# Designing a minibinder against ribosomal protein bS16

Our target was the small ribosomal subunit protein bS16 from Alphaproteobacteria.

Target sequence: MSLKIRLTRGGAKKRPFYAIVVTDARSPRDGRFIEKIGTYNPMLAKDHPERVVLNTERAKHWLSVGAQPTDRVELFLGRAEVIPAPSQRQNPKKAAPKAKAQERIKAEEAAAAKRAEAEAAGSAE

Starting binder sequence: SEYEEEERFDFEILYPIFHYLAPARGAEFERLYEQSDVSAYELFYIFMEADTPDAAYDAIIAYLRAQ

Computed backbone of the complex, before any changes:
Amino acid sequence: MSLKIRLTRGGAKKRPFYAIVVTDARSPRDGRFIEKIGTYNPMLAKDHPERVVLNTERAKHWLSVGAQPTDRVELFLGRAEVIPAPSQRQNPKKAAPKAKAQERIKAEEAAAAKRAEAEAAGSAE
Amino acid sequence: SEYEEEERFDFEILYPIFHYLAPARGAEFERLYEQSDVSAYELFYIFMEADTPDAAYDAIIAYLRAQ
Repeated sequence: MSLKIRLTRGGAKKRPFYAIVVTDARSPRDGRFIEKIGTYNPMLAKDHPERVVLNTERAKHWLSVGAQPTDRVELFLGRAEVIPAPSQRQNPKKAAPKAKAQERIKAEEAAAAKRAEAEAAGSAE
Repeated sequence: SEYEEEERFDFEILYPIFHYLAPARGAEFERLYEQSDVSAYELFYIFMEADTPDAAYDAIIAYLRAQ
């Protein structure tokens, strides 16, 4: 079983509000979770004490049994001093996680190049 | 992969926030984000450091336009 600590849409409210939950990595993001250990209200100011509410003892427990926090939850855990604060990336605009956007752009460029050269090898994915 | 899923999830956090502030903000954010090379994690980091959601929107839009 692979455990994660992640954000999910919480509450029945009509505005953005999130739960910090422990879940099986294979579960859908908005599906079942094992335990709710906190909340994140993004509409509150940075300094508001209820912007992020975290049960630190439950967080420590789940971390001790191997639950893997997402990068976003790491920020919350670091601010709560449950883990050391994550280091800020030196060049955040070059982070690799935007492959989907680049893949779409590359596909469009490949289609244009293929039309210009009349032939291209490979798939059109 | 987990990275692609996390990227979409970060967008799914920021978009509803900006849309809740104003539908036009959600639309502009989506348009600029999809045209950029910037990761959703980078933008979430900016969001978390801004004083308010309105300030976060302004900072993120400016960041995306500078790309």

Every structure here was computed, and every statement about binding was inferred from those models, not measured.

## Helix 1 and the face of helix 3

Let's begin with Y20R, in the binder's first helix, which was predicted to weaken binding severely. In the starting design, our first parent, Y20 lay against R15, P16 and M43 of the target. With arginine there, the binder could no longer be placed reliably. A tyrosine ring offers a broad surface to proline and methionine, and arginine probably gave that up while bringing a positive charge close to target R15.

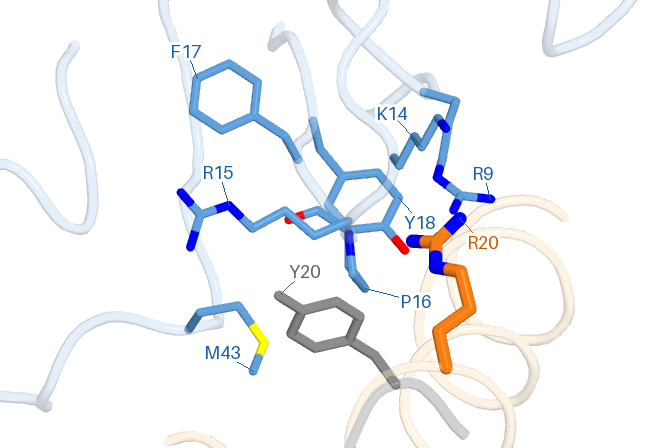
Y20R laid onto the parent's pose, with the old side chain in gray, the new one in orange and target residues, including R15, P16 and M43, in blue. In every panel, a dashed line is a polar contact in that particular model; the text goes by what most predictions agree on, which may be fewer bonds.

In helix 3, F44W made predicted affinity fall steeply. The parent's F44 nestled among target Y40, R72, L75 and F76, whereas the mutant had no convincing bound arrangement. Tryptophan is also aromatic and hydrophobic, so the likely difficulty was fitting its larger ring system among those neighbours.

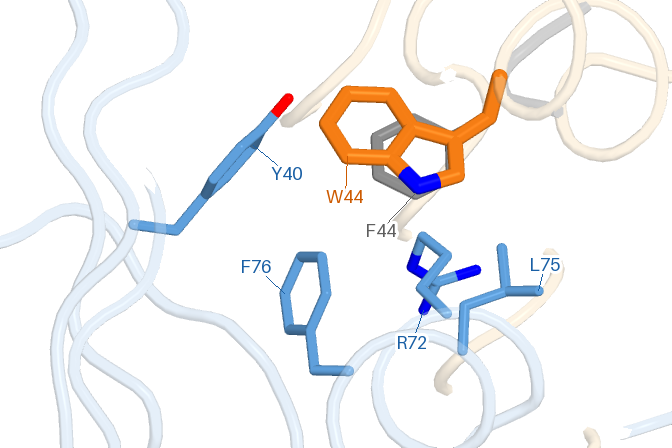
F44W overlaid on the parent's pose, with target Y40, R72, L75 and F76.

What about a smaller change at the same place? F44Y, too, was predicted to impair binding greatly, and it left the binder's position uncertain. Tyrosine adds only a hydroxyl, but near target L75 and F76 that group may have found neither room nor a hydrogen-bond partner to replace water.

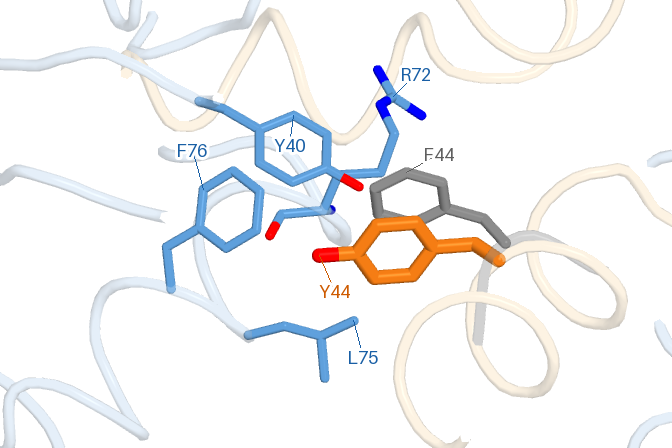
F44Y overlaid on the parent's pose, among target Y40, R72, L75 and F76.

With E42G, in the same helix, predicted affinity fell sharply. Binder E42 had rested on target P92, and the mutant gave no dependable complex to inspect. Glycine removes the side chain and makes a helix less stable, so the cost may have extended to the rest of helix 3, which carried F44.

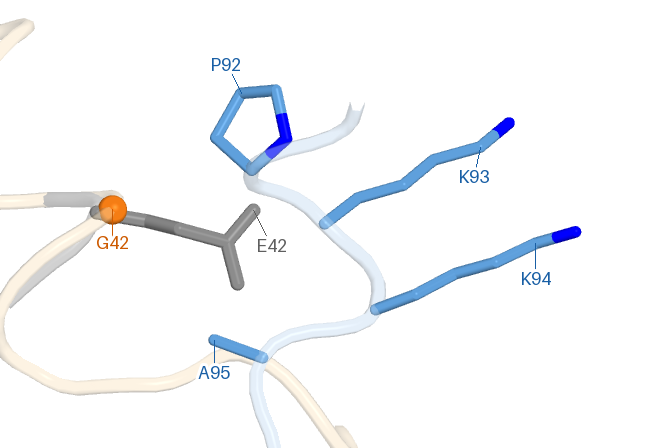
E42G on the parent's pose, beside target P92, K93, K94 and A95.

## In and around helices 2 and 3

S39D, in the loop leading into helix 3, was predicted to weaken binding, though less drastically. The serine had only grazed target P92, yet with aspartate the binder's placement became doubtful. You might have expected an acid to suit nearby target K93 and K94, and the parent's light contact did not explain the loss.

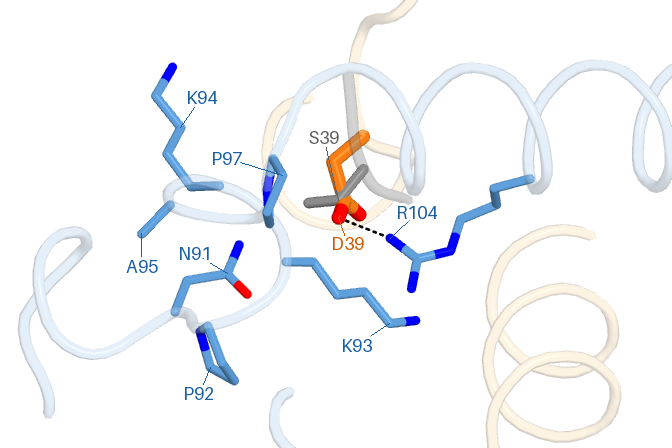
S39D with the target stretch from N91 to A95, along with P97 and R104.

Next came A27R, in helix 2, and predicted affinity rose. Neither alanine nor arginine kept up any contact with the target, although elsewhere the backbone of binder F47 gained a hydrogen bond to target R51. The effect may have been indirect, perhaps through tempering the binder's negative charge, but the contacts did not settle it. This mutant became the parent.

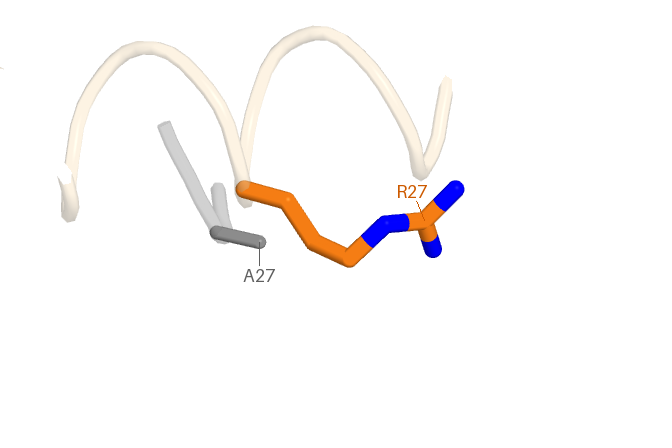
A27R on the binder, with no target residue near enough to be drawn.

On that background, F44I was predicted to weaken binding drastically. The phenylalanine had still been sitting against target Y40, R72, L75 and F76, and isoleucine yielded no trustworthy docking. So a larger ring, a more polar ring and a branched aliphatic group had all fared badly. That suggested a site that favored phenylalanine's particular flat shape as well as its hydrophobicity.

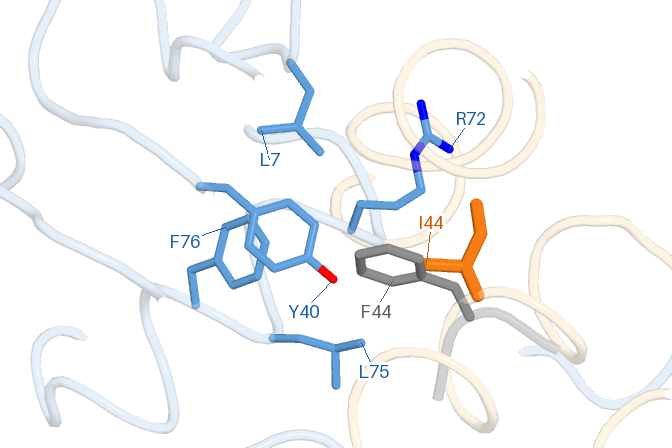
F44I superimposed on the parent's pose, with target L7, Y40, R72, L75 and F76.

Back in the loop, S39F brought a large fall in predicted affinity. In this parent the serine brushed target P92, K93 and K94, while the mutant had no well-defined binding mode. Since aspartate and phenylalanine are both bigger than serine, one reading is that this loop needed a small residue to keep its shape or to leave room for the target.

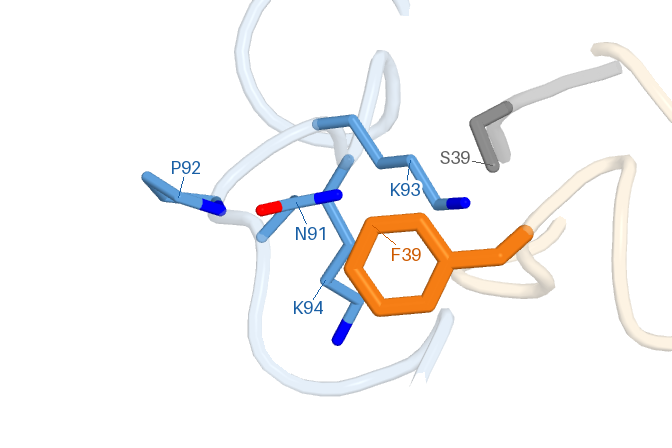
S39F next to target N91, P92, K93 and K94.

## Facing the target's tyrosines and arginines

I13F, in helix 1, was predicted to impair binding. Binder I13 had touched target Y18 and R72, and its backbone had hydrogen-bonded to Y18. Phenylalanine stayed against Y18 and reached target Y40, but lost the hydrogen bond and the R72 contact. Elsewhere, binder Y41 picked up target R72, binder F44 left target Y40, and binder F47 lost its backbone bond to target R51. The larger ring seems to have made its new contact at the expense of the surrounding fit.

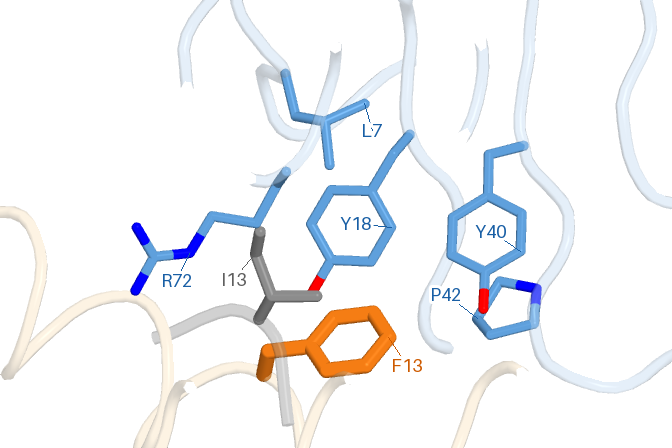
I13F with target L7, Y18, Y40, P42 and R72.

Predicted affinity fell much further with I13K. Where isoleucine had fitted against target Y18 and R72, lysine left the model without a credible complex. Partly burying a charge is costly, and doing so near an arginine probably added repulsion.

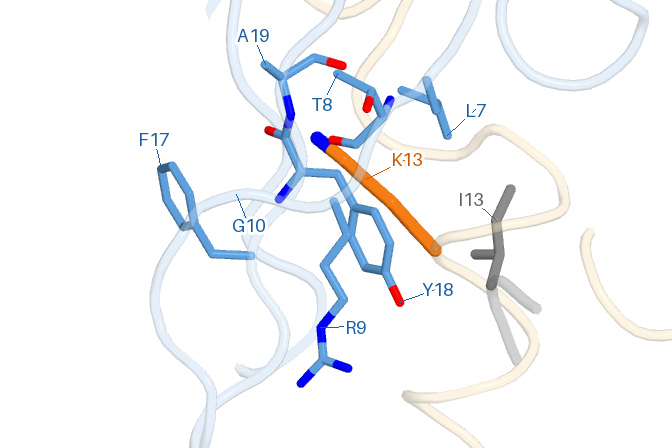
I13K placed on the parent's pose, near target L7, R9 and Y18.

M48R, in helix 3, was also predicted to impair binding severely. Methionine had lain against target Y40, R51 and F76, with its backbone hydrogen-bonded to R51. The mutant could not be positioned with confidence, plausibly because it brought a positive charge to a patch already bordered by target R51 and R79.

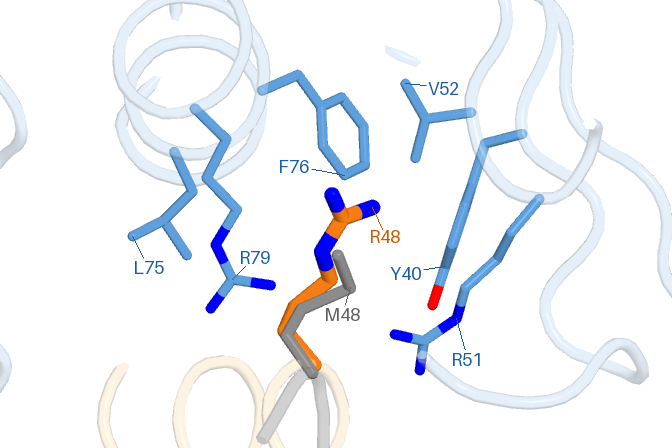
M48R placed on the parent's pose, with target Y40, R51, F76 and R79.

Then D10E, in helix 1, caused a steep fall in predicted affinity. The aspartate had pressed against target R72 and formed a salt bridge with it, and no reliable arrangement emerged for glutamate. Notice that the charge was unchanged and the side chain was just one methylene longer. The position appears to have depended on reach and geometry.

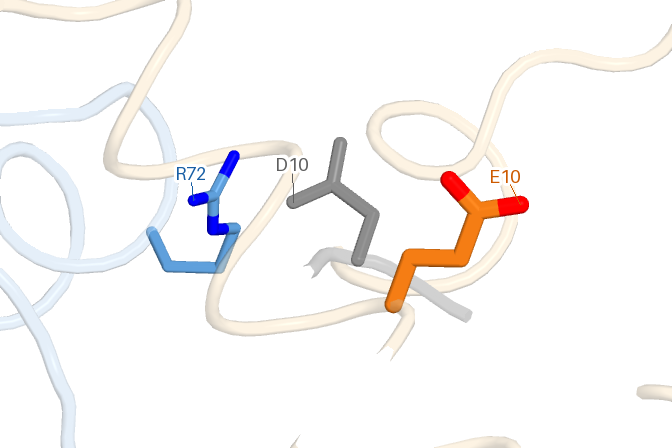
D10E overlaid on the parent's pose, beside target R72.

## Around target P16 and Y40

P16A, in the binder's first helix, was predicted to strengthen binding greatly. Proline and alanine alike made only glancing contact with the target's R9, P16 and Y18, so the changes lay elsewhere. Binder F9 gained contact with target Y18, and binder I17 with target M43. Meanwhile binder E6 lost its salt bridge to target R72, and binder Y41 and F44 lost contact with target L75 and F76, respectively.

Why might that trade have paid? Proline lacks the backbone NH that a helix uses for hydrogen bonding, while alanine suits a helix very well. A more regular helix 1 may have presented its hydrophobic residues better. P16A was carried forward with A27R as the new parent.

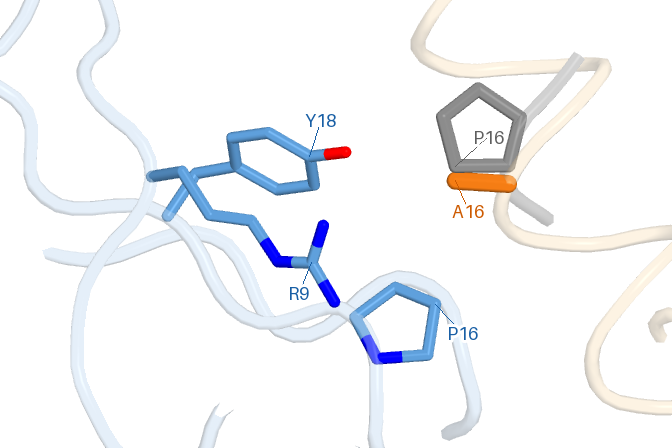
The binder's P16A mutation, with the target's R9, P16 and Y18.

M48E left predicted affinity essentially unchanged. In this parent, methionine touched target Y40, R51, F76 and R79 and kept its backbone bond to R51. Glutamate held on to Y40 and R79, and traded the rest for a hydrogen bond to Y40 and salt bridges with R51 and R79. Next door, binder E49 lost its own bridge to target R79. The polar gains apparently balanced the losses, and the contrast with M48R fitted a patch that tolerated negative charge but not positive. The parent kept methionine.

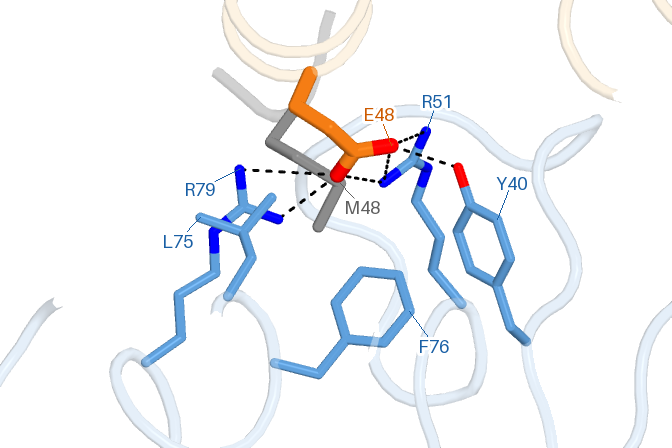
M48E among target Y40, R51, L75, F76 and R79.

I13F was then tried on the parent containing P16A, and again it was predicted to weaken binding. Isoleucine had contacted target Y18, while phenylalanine reached target Y40 and P42 as well. Binder E6 also gained packing, a backbone hydrogen bond and a salt bridge with target R72. However, binder I17 lost target M43, and binder M48 lost its packing against target R51 and R79. As before, extra bulk here seems to have unsettled other parts of the interface.

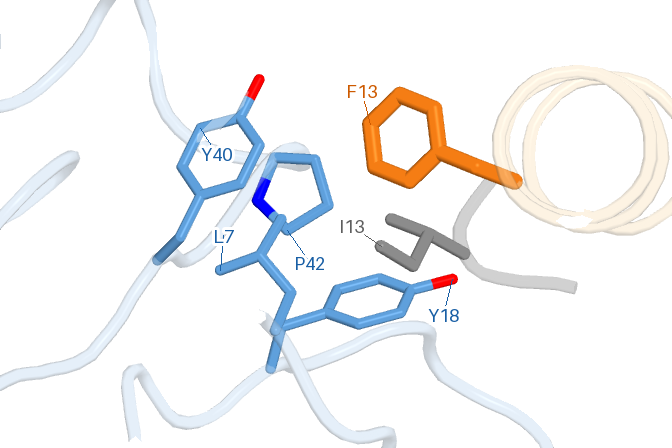
I13F with target L7, Y18, Y40 and P42.

One helical turn along, I17V was predicted to improve binding. Valine kept the same target partners as isoleucine: P16, P42 and M43. In addition, binder A16 now settled against target P16, and binder Y41 met target Q88 and hydrogen-bonded to the backbone of target R89. Trimming one carbon may have let the binder seat more closely while preserving a branched hydrophobic contact. The mutation was kept.

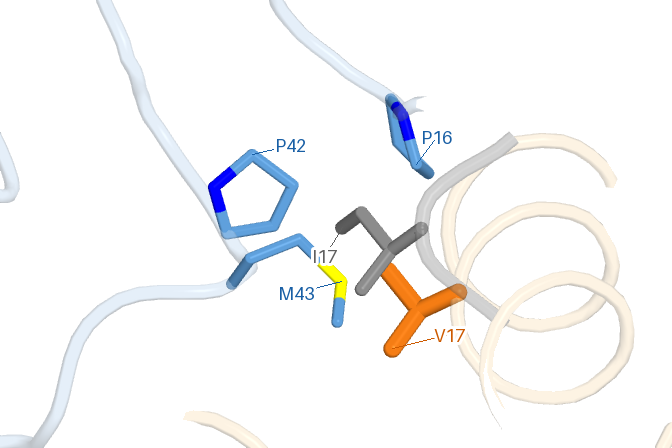
I17V with target P16, P42 and M43.

## The interface as a whole

The best design of the series combined P16A, I17V and A27R. Its predicted affinity was far above that of the starting design, and its interface was modelled with confidence.

Final binder sequence: SEYEEEERFDFEILYAVFHYLAPARGREFERLYEQSDVSAYELFYIFMEADTPDAAYDAIIAYLRAQ

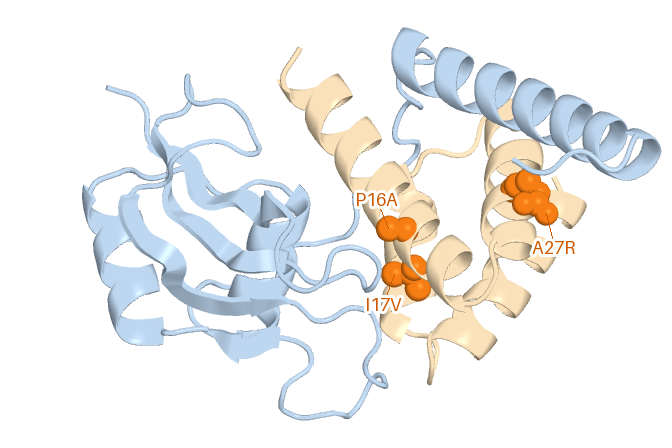
The whole final complex, with the target in pale blue, the binder in pale orange and the side chains that differ from the start as orange spheres.

So what did this target want from a binder? The predictions favored a closely fitted hydrophobic face built from helices 1 and 3. On helix 1, that meant isoleucine at 13 against target Y18, valine at 17 against target P16, P42 and M43, and tyrosine at 20 against target R15, P16 and M43. On helix 3, it meant phenylalanine at 44, beside target Y40 and R72. Binder F9, Y41, Y45 and F47 extended this face in the model, though their positions were never varied.

Near the target's arginines, the predictions favored the short aspartate at binder position 10, and either methionine or glutamate at 48. In supporting roles, they preferred helix-friendly alanine to proline at 16, a small serine at 39, glutamate to glycine at 42 and, for unclear reasons, arginine at 27.

They disfavored positive charge at binder positions 13, 20 and 48, extra length or bulk at 10, 13 and 39, and every replacement tried for F44. None of the retained mutations added a direct contact of its own when it was made, so the predicted gains seem to have come from better positioning of the residues already facing the target.